# An antibody Fv against a DUF924 family protein

An arginine sits in the middle of this site, on a helix that also carries a row of acidic side chains and lies beside a C-terminal loop. The target is a DUF924 family protein from Pseudomonadota, possibly a single domain of it, and the binder is an antibody Fv. All structures and binding effects described here come from computational prediction, with none measured in a laboratory.

Target sequence: ARAQQVVREGLEKGFDRQLPPVRRVFAYLVLEHAEDLPSQERAVACFRDLRDQVGGSVRKPFDDFYDYAERHHAVVARFGRFPHRNAILGRPSSEEETAFLREPGSRF

Starting design: VH: EVQLVESGGGLVKPGGSLKLSCAASGFTLNGYRRSWVRQTPEKRLELVAHIRPREGEKYYPDTVKGRFTISRDNAKNTLYLQMSSLKSEDTAMYYCTRSMFGKSFLAYWGQGTTLTVSS VL: DIVMTQSHKFMSTSVGDRVSITCKASQDIFDYIAWYQQRPGQSPKLLIYSADIVLTGVPDRFTGSGSGTDFTFTISSVQAEDLAVYYCQQDGSSPGTFGGGTKLEIK

Numbering runs sequentially along each chain instead of following an antibody scheme. Binder residues are marked VH or VL, and unmarked residues belong to the target. The central arginine is Arg71, with Asp63, Asp67 and Glu70 on its helix and Arg48 and Arg51 on a neighbouring one.

Each mutant is built on the best design so far, called the template, and is compared with it.

## CDR-H1, CDR-H2 and the target helices

The first substitution is VH R52Y, in CDR-H2. The arginine forms salt bridges with Asp63, Asp67 and Glu70 and rests on Tyr66, although it also lies near the positive Arg51. Computed against the template, the change is negative for binding. The mutant has no reliable docked position, probably because a neutral ring cannot replace a positive charge among these carboxylates.

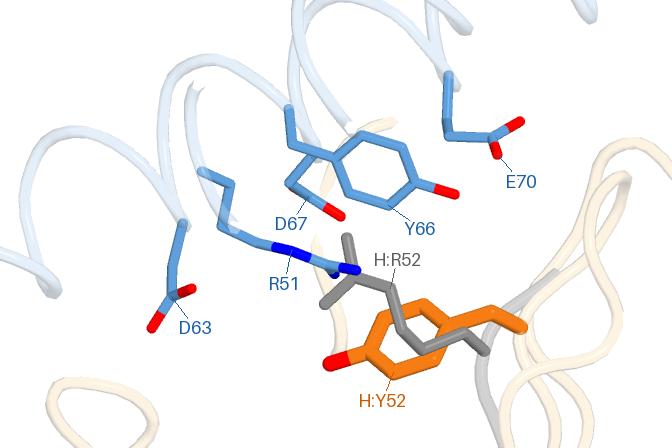
VH R52Y with Arg51, Asp63, Tyr66, Asp67 and Glu70, showing the old side chain in gray, the new one in orange and target residues in blue. Only one of the repeated predictions is pictured each time, with dashes for its possible hydrogen bonds; only those that persist from model to model count as bonds in the text.

VH G31Y replaces a CDR-H1 glycine that only grazes Arg71 and Ala74. Predicted engagement of the target stays about the same. The tyrosine lies against Ala74 and Arg78, so there is room for a ring, but the added contact brings no clear gain and the template is unchanged.

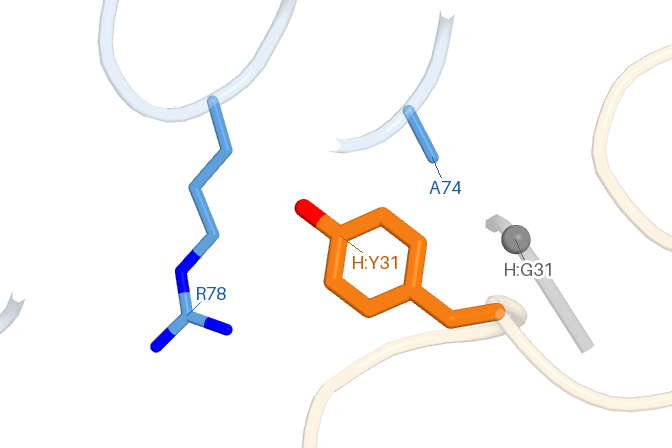
VH G31Y with target Ala74 and Arg78.

VH E57M changes a CDR-H2 glutamate that pairs with Arg51. For this mutant, the predicted affinity declines. The model cannot place the Fv with confidence. Methionine has similar reach but no charge, which suggests that the salt bridge matters.

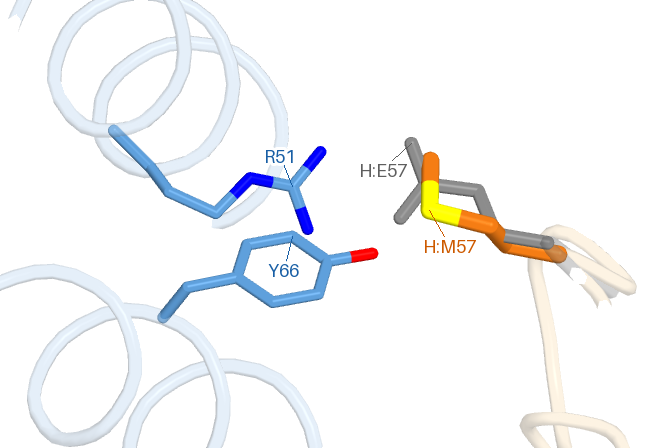
VH E57M with target Arg51 and Tyr66.

VH P53K replaces a proline that sits against Glu70. The short version of the prediction is worse binding. No convincing complex emerges, even though a lysine near a glutamate looks attractive on paper. Proline's compact ring and restricted backbone may be what holds CDR-H2 in shape.

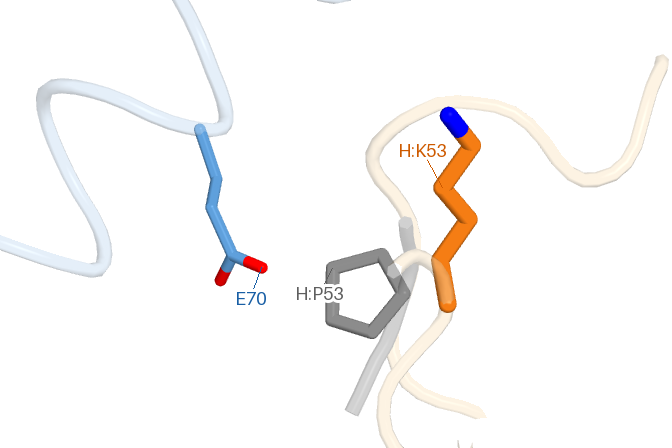
VH P53K with target Glu70.

## CDR-H3 and the C-terminal loop

The next mutant combines VH G31Y with VH G102N. Both glycines make only glancing contact, the first with Arg71 and Ala74, the second with Tyr68 and Arg71. In the model, binding to the target improves, and this mutant becomes the template.

VH Tyr31 now covers Ala74, Ala77 and Arg78, and VH Asn102 meets Pro104 and Gly105 in the target loop, while VH Arg52 gives up its bridge to Asp67. Since the tyrosine alone made little difference, the gain probably involves the asparagine, either by itself or in partnership with the ring.

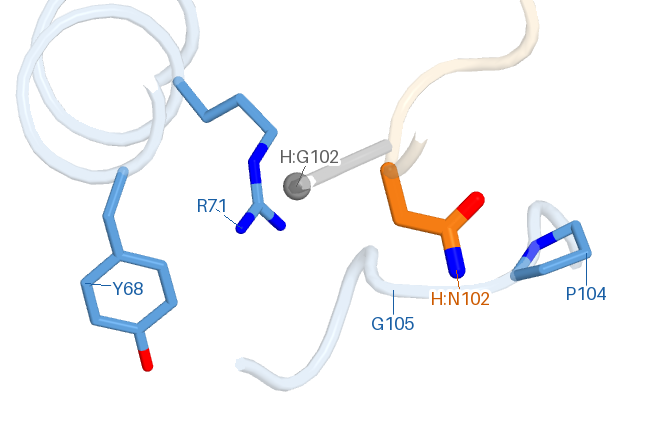
VH G102N with target Tyr68, Arg71, Pro104 and Gly105.

VH S104P alters a CDR-H3 serine with no consistent target contact. The expected effect is that binding gets weaker. The proline has no steady partner either, so contacts do not explain the loss. It may restrict the loop's backbone unfavorably.

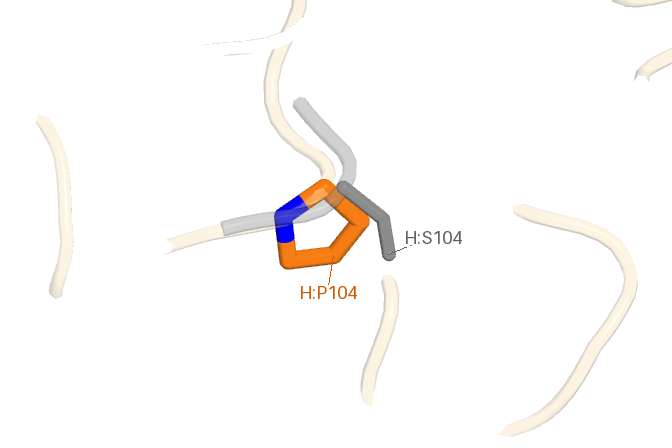
VH S104P, with no target residue close enough to be drawn.

## Around Asp63, Asp67 and Glu70

VH R52K returns to the arginine near Arg51, which now bridges Asp63 and Glu70 and rests on Tyr66. The computed outcome is essentially flat for binding, so arginine stays.

The lysine pairs with Asp67 instead, and the Fv shifts. New contacts form with Arg71 and the backbone of Pro104, while VH Tyr31 leaves Ala74 and Ala77 and VH Asn102 leaves Pro104. Taken with the tyrosine result, this suggests that positive charge matters more here than the exact acidic partner.

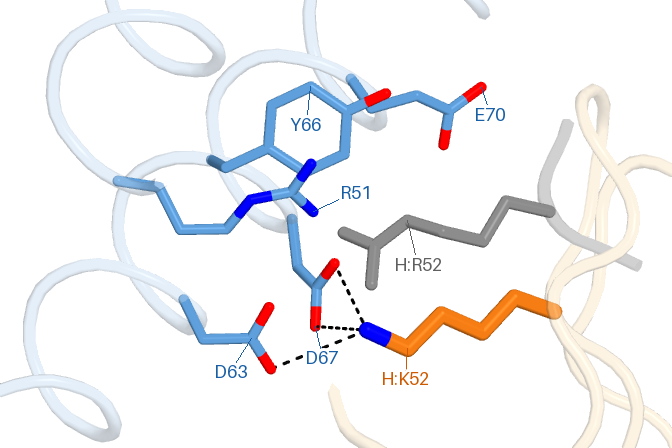
VH R52K with target Arg51, Asp63, Tyr66, Asp67 and Glu70.

VH R33Q changes the CDR-H1 arginine that forms a salt bridge with Asp67. Modelled engagement of the target wanes. Glutamine still hydrogen-bonds to Asp67, and VH Arg52 switches to that residue from Asp63, among other small adjustments. The likely cost is having less positive charge to spread across the acidic row.

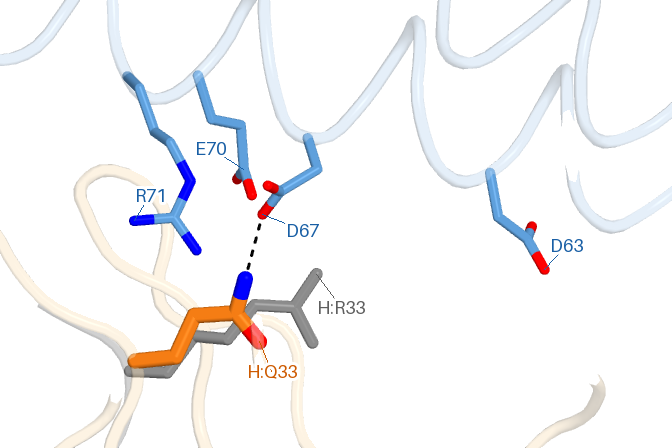
VH R33Q with target Asp63, Asp67, Glu70 and Arg71.

VH R52L and VH F101Y come together. The arginine contacts Asp63, Tyr66 and Glu70, while the CDR-H3 phenylalanine nestles among Arg71, Val75, Phe100, Gly105, Ser106 and Phe108. The predicted affinity declines sharply. The Fv finds no dependable docking arrangement. Losing the charge at VH 52 is a plausible cause, and the added hydroxyl could crowd the pocket, but this mutant cannot separate the two.

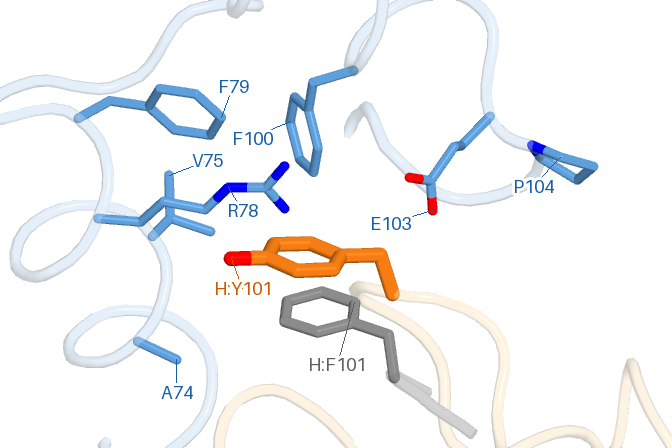
VH F101Y with target Ala74, Val75, Arg78, Phe79, Phe100, Glu103 and Pro104.

## The tip of CDR-H2

Another double mutant carries VH R54K and VH N102F. The arginine packs against and hydrogen-bonds to His73, close to the like charge of Arg48, and the asparagine touches Pro104 and Gly105. In brief, much worse binding is predicted. The complex is too uncertain to read contacts from. Lysine may lose the His73 bond while keeping the repulsion, or phenylalanine may be too bulky beside the target loop. Neither can be blamed individually.

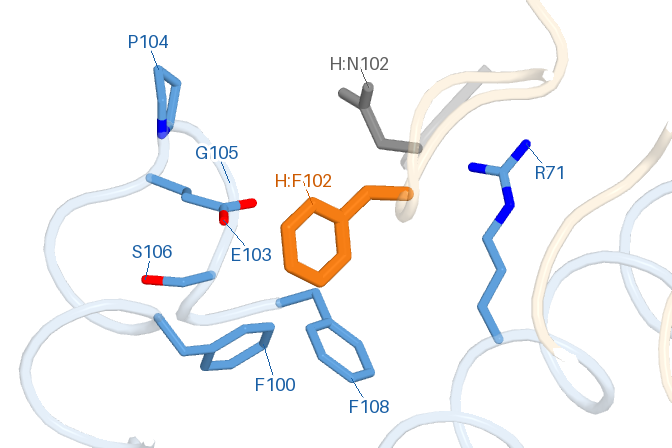
VH N102F with target Arg71, Phe100, Glu103, Pro104, Gly105, Ser106 and Phe108.

VH R54L changes only that same arginine, lying between His73 and Arg48. Binding to the target is expected to improve, and the leucine joins the template.

It packs against Glu70, His73 and Ala74. Removing a positive charge near Arg48 while offering a compact nonpolar surface to the helix probably accounts for the gain. It comes even though VL Tyr32 loses touch with Lys60 and Asp64, and VH Glu57 moves near the like charge of Asp63.

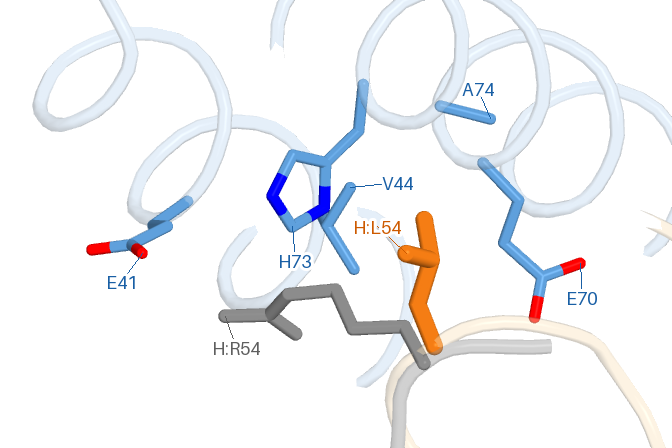
VH R54L with target Glu41, Val44, Glu70, His73 and Ala74.

VH E55G removes a side chain that forms a salt bridge with Arg48 and a hydrogen bond with Tyr66. The predicted effect is weaker binding. Glycine makes no lasting contact, and VH Pro53 comes away from Glu70. VH Glu57 takes over the Tyr66 bond, and contacts with Asp67 and Lys60 return elsewhere, but these apparently cannot make up for the lost pairing with Arg48.

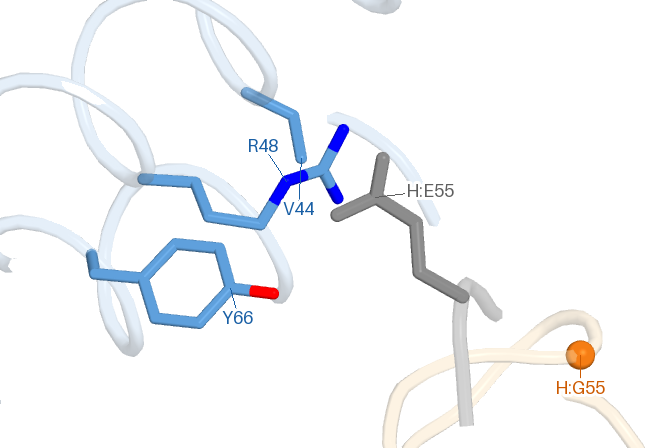
VH E55G with target Val44, Arg48 and Tyr66.

VH P53D revisits the proline resting on Glu70. Relative to the template, the computed result is negative for binding. The aspartate gains a salt bridge to Arg71 but sits near the negative Glu70, and neighbouring packing on Ala74 and Ser106 slips. Both charges have now fared worse at this position, which points to proline's shape as the useful property.

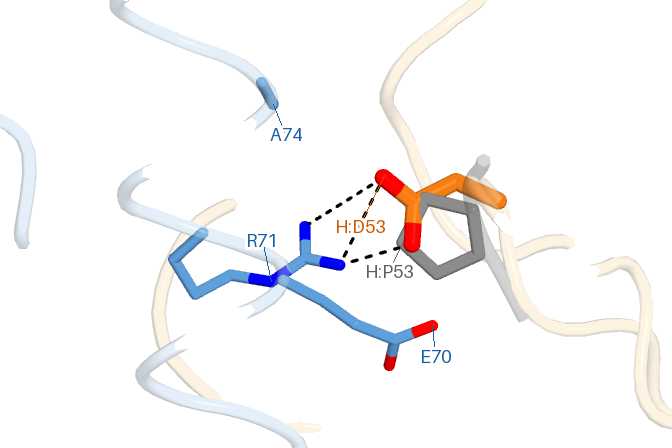
VH P53D with target Glu70, Arg71 and Ala74.

## Arg71 and the edges of the site

VH F101Q replaces the phenylalanine in the pocket formed by Arg71, Val75, Phe100, Gly105, Ser106 and Phe108. Predicted engagement of the target intensifies, and the glutamine is carried forward.

It keeps most of the packing and adds hydrogen bonds. Its side chain bonds to the backbone of Arg71, while its own backbone bonds to Arg71 and to the backbone of Pro104. VH Ser99 and the backbone of VH Met100 also engage Arg71, although VH Tyr32 loses its bond to Glu103 and some helix packing rearranges. The pocket looks hydrophobic, but its backbone groups seem to reward a slimmer, polar occupant.

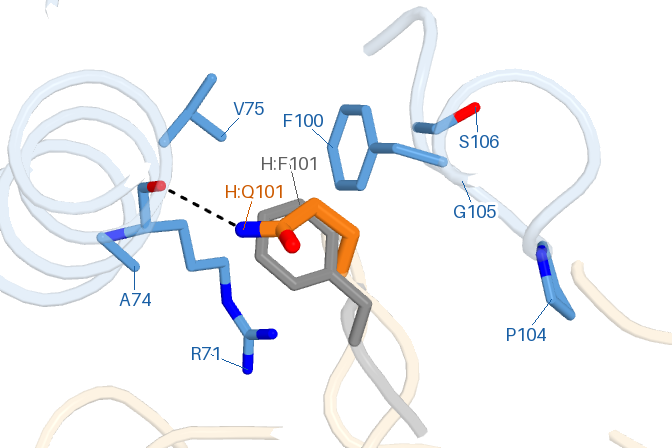
VH F101Q with target Arg71, Ala74, Val75, Phe100, Pro104, Gly105 and Ser106.

VH K103A shortens a CDR-H3 lysine whose backbone hydrogen-bonds to Arg71. The modelled affinity holds roughly steady. Alanine makes the same backbone bond, so the side chain appears to contribute little. The template keeps its lysine.

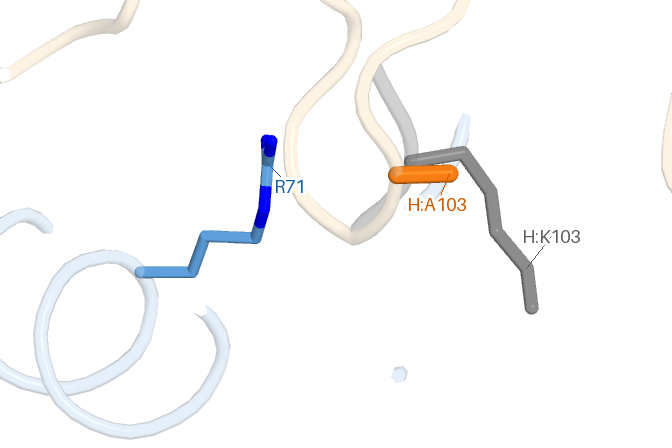
VH K103A with target Arg71.

VL G92D replaces a CDR-L3 glycine that just brushes Lys60. The prediction, in short, is no appreciable change. The aspartate bonds to Lys60 through its backbone without forming a salt bridge, and VH Ser99 loses its bond to Arg71. These changes may offset each other, and the substitution is not kept.

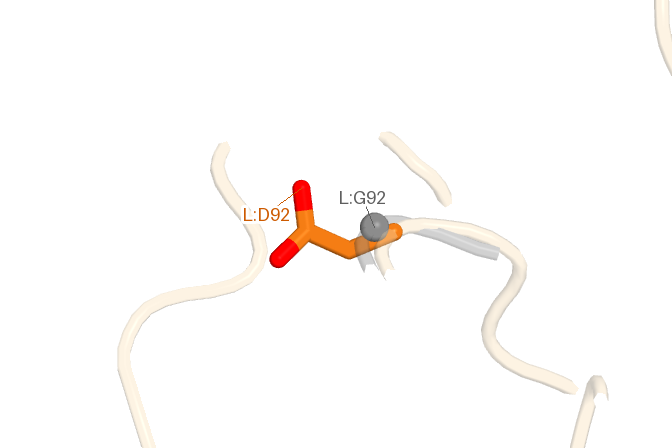
VL G92D, with no target residue close enough to be drawn.

VH M100A trims a methionine that packs against Pro104 and bonds to Arg71 through its backbone. Binding is predicted to deteriorate. The backbone bond survives, but the contact with Pro104 disappears. Unlike the lysine at VH 103, this side chain seems to supply useful packing.

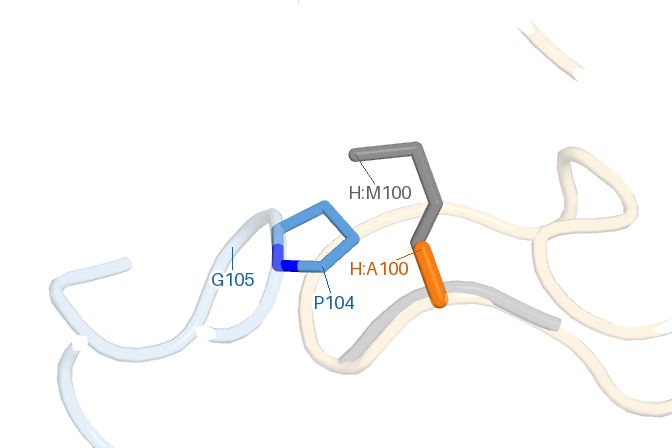
VH M100A with target Pro104 and Gly105.

VH E55L changes the glutamate that now both lies along Arg48 and forms a salt bridge with it. The expected effect is that binding weakens. Leucine packs on Val44 and Arg48, and VH Arg52 adds packing on Glu70, but the charge pair is gone. As with glycine, the missing carboxylate is the likely reason.

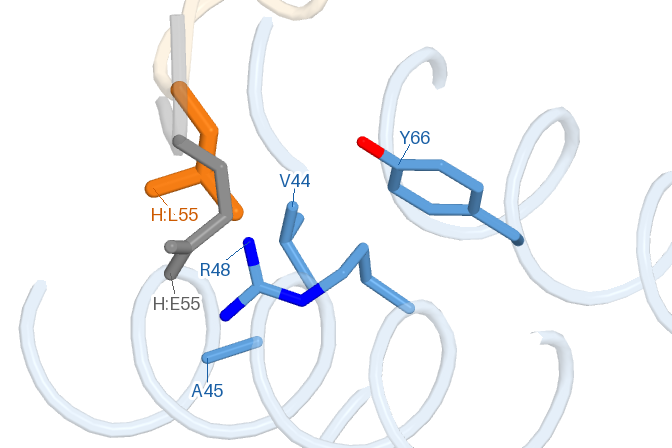
VH E55L with target Val44, Ala45, Arg48 and Tyr66.

## The whole interface

The best design overall carries VH G31Y, R54L, F101Q and G102N, with VL unchanged. It is predicted to bind far better than the starting design, although its modelled interface is only moderately certain.

Final design: VH: EVQLVESGGGLVKPGGSLKLSCAASGFTLNYYRRSWVRQTPEKRLELVAHIRPLEGEKYYPDTVKGRFTISRDNAKNTLYLQMSSLKSEDTAMYYCTRSMQNKSFLAYWGQGTTLTVSS VL: DIVMTQSHKFMSTSVGDRVSITCKASQDIFDYIAWYQQRPGQSPKLLIYSADIVLTGVPDRFTGSGSGTDFTFTISSVQAEDLAVYYCQQDGSSPGTFGGGTKLEIK

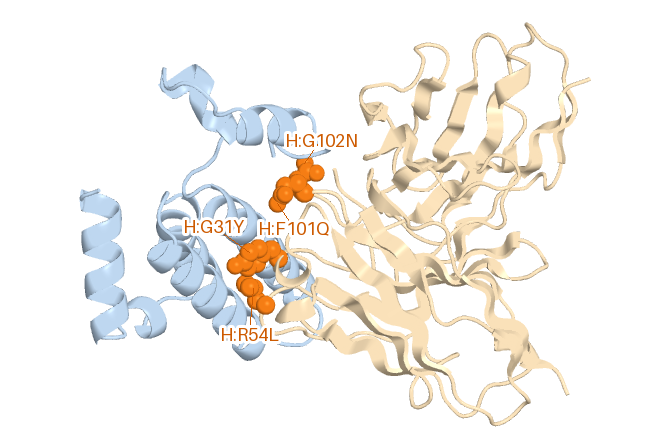
The final complex, with the target in pale blue, the binder in pale orange and side chains that differ from the start as orange spheres.

## What this target wants from a binder

The predictions favor an interface carried mainly by VH, with charges matched to each helix. The acidic row of Asp63, Asp67 and Glu70 calls for positive side chains: arginine at VH 33, and arginine or lysine at VH 52. Opposite Arg48 and Arg51, the glutamates at VH 55 and 57 do better than the neutral replacements tried. Between these groups, proline is preferred at VH 53, and leucine at VH 54, where it finally rests on Val44 and His73.

Around Arg71, the models favor a CDR-H3 rich in hydrogen bonds, many from its backbone. Glutamine at VH 101 occupies the pocket, and methionine at VH 100 covers Pro104. Asparagine at VH 102 and tyrosine at VH 31 are favored as a pair, meeting the target loop and helix respectively. VH 103 and VL 92 tolerate the substitutions tried without benefiting.

The predictions argue against neutralizing the charges at VH 33, 52, 55 and 57, even when packing or a hydrogen bond takes their place. They also disfavor a charged residue at VH 53, keeping a positive charge at VH 54 beside Arg48, trimming VH 100 to alanine and placing proline at VH 104.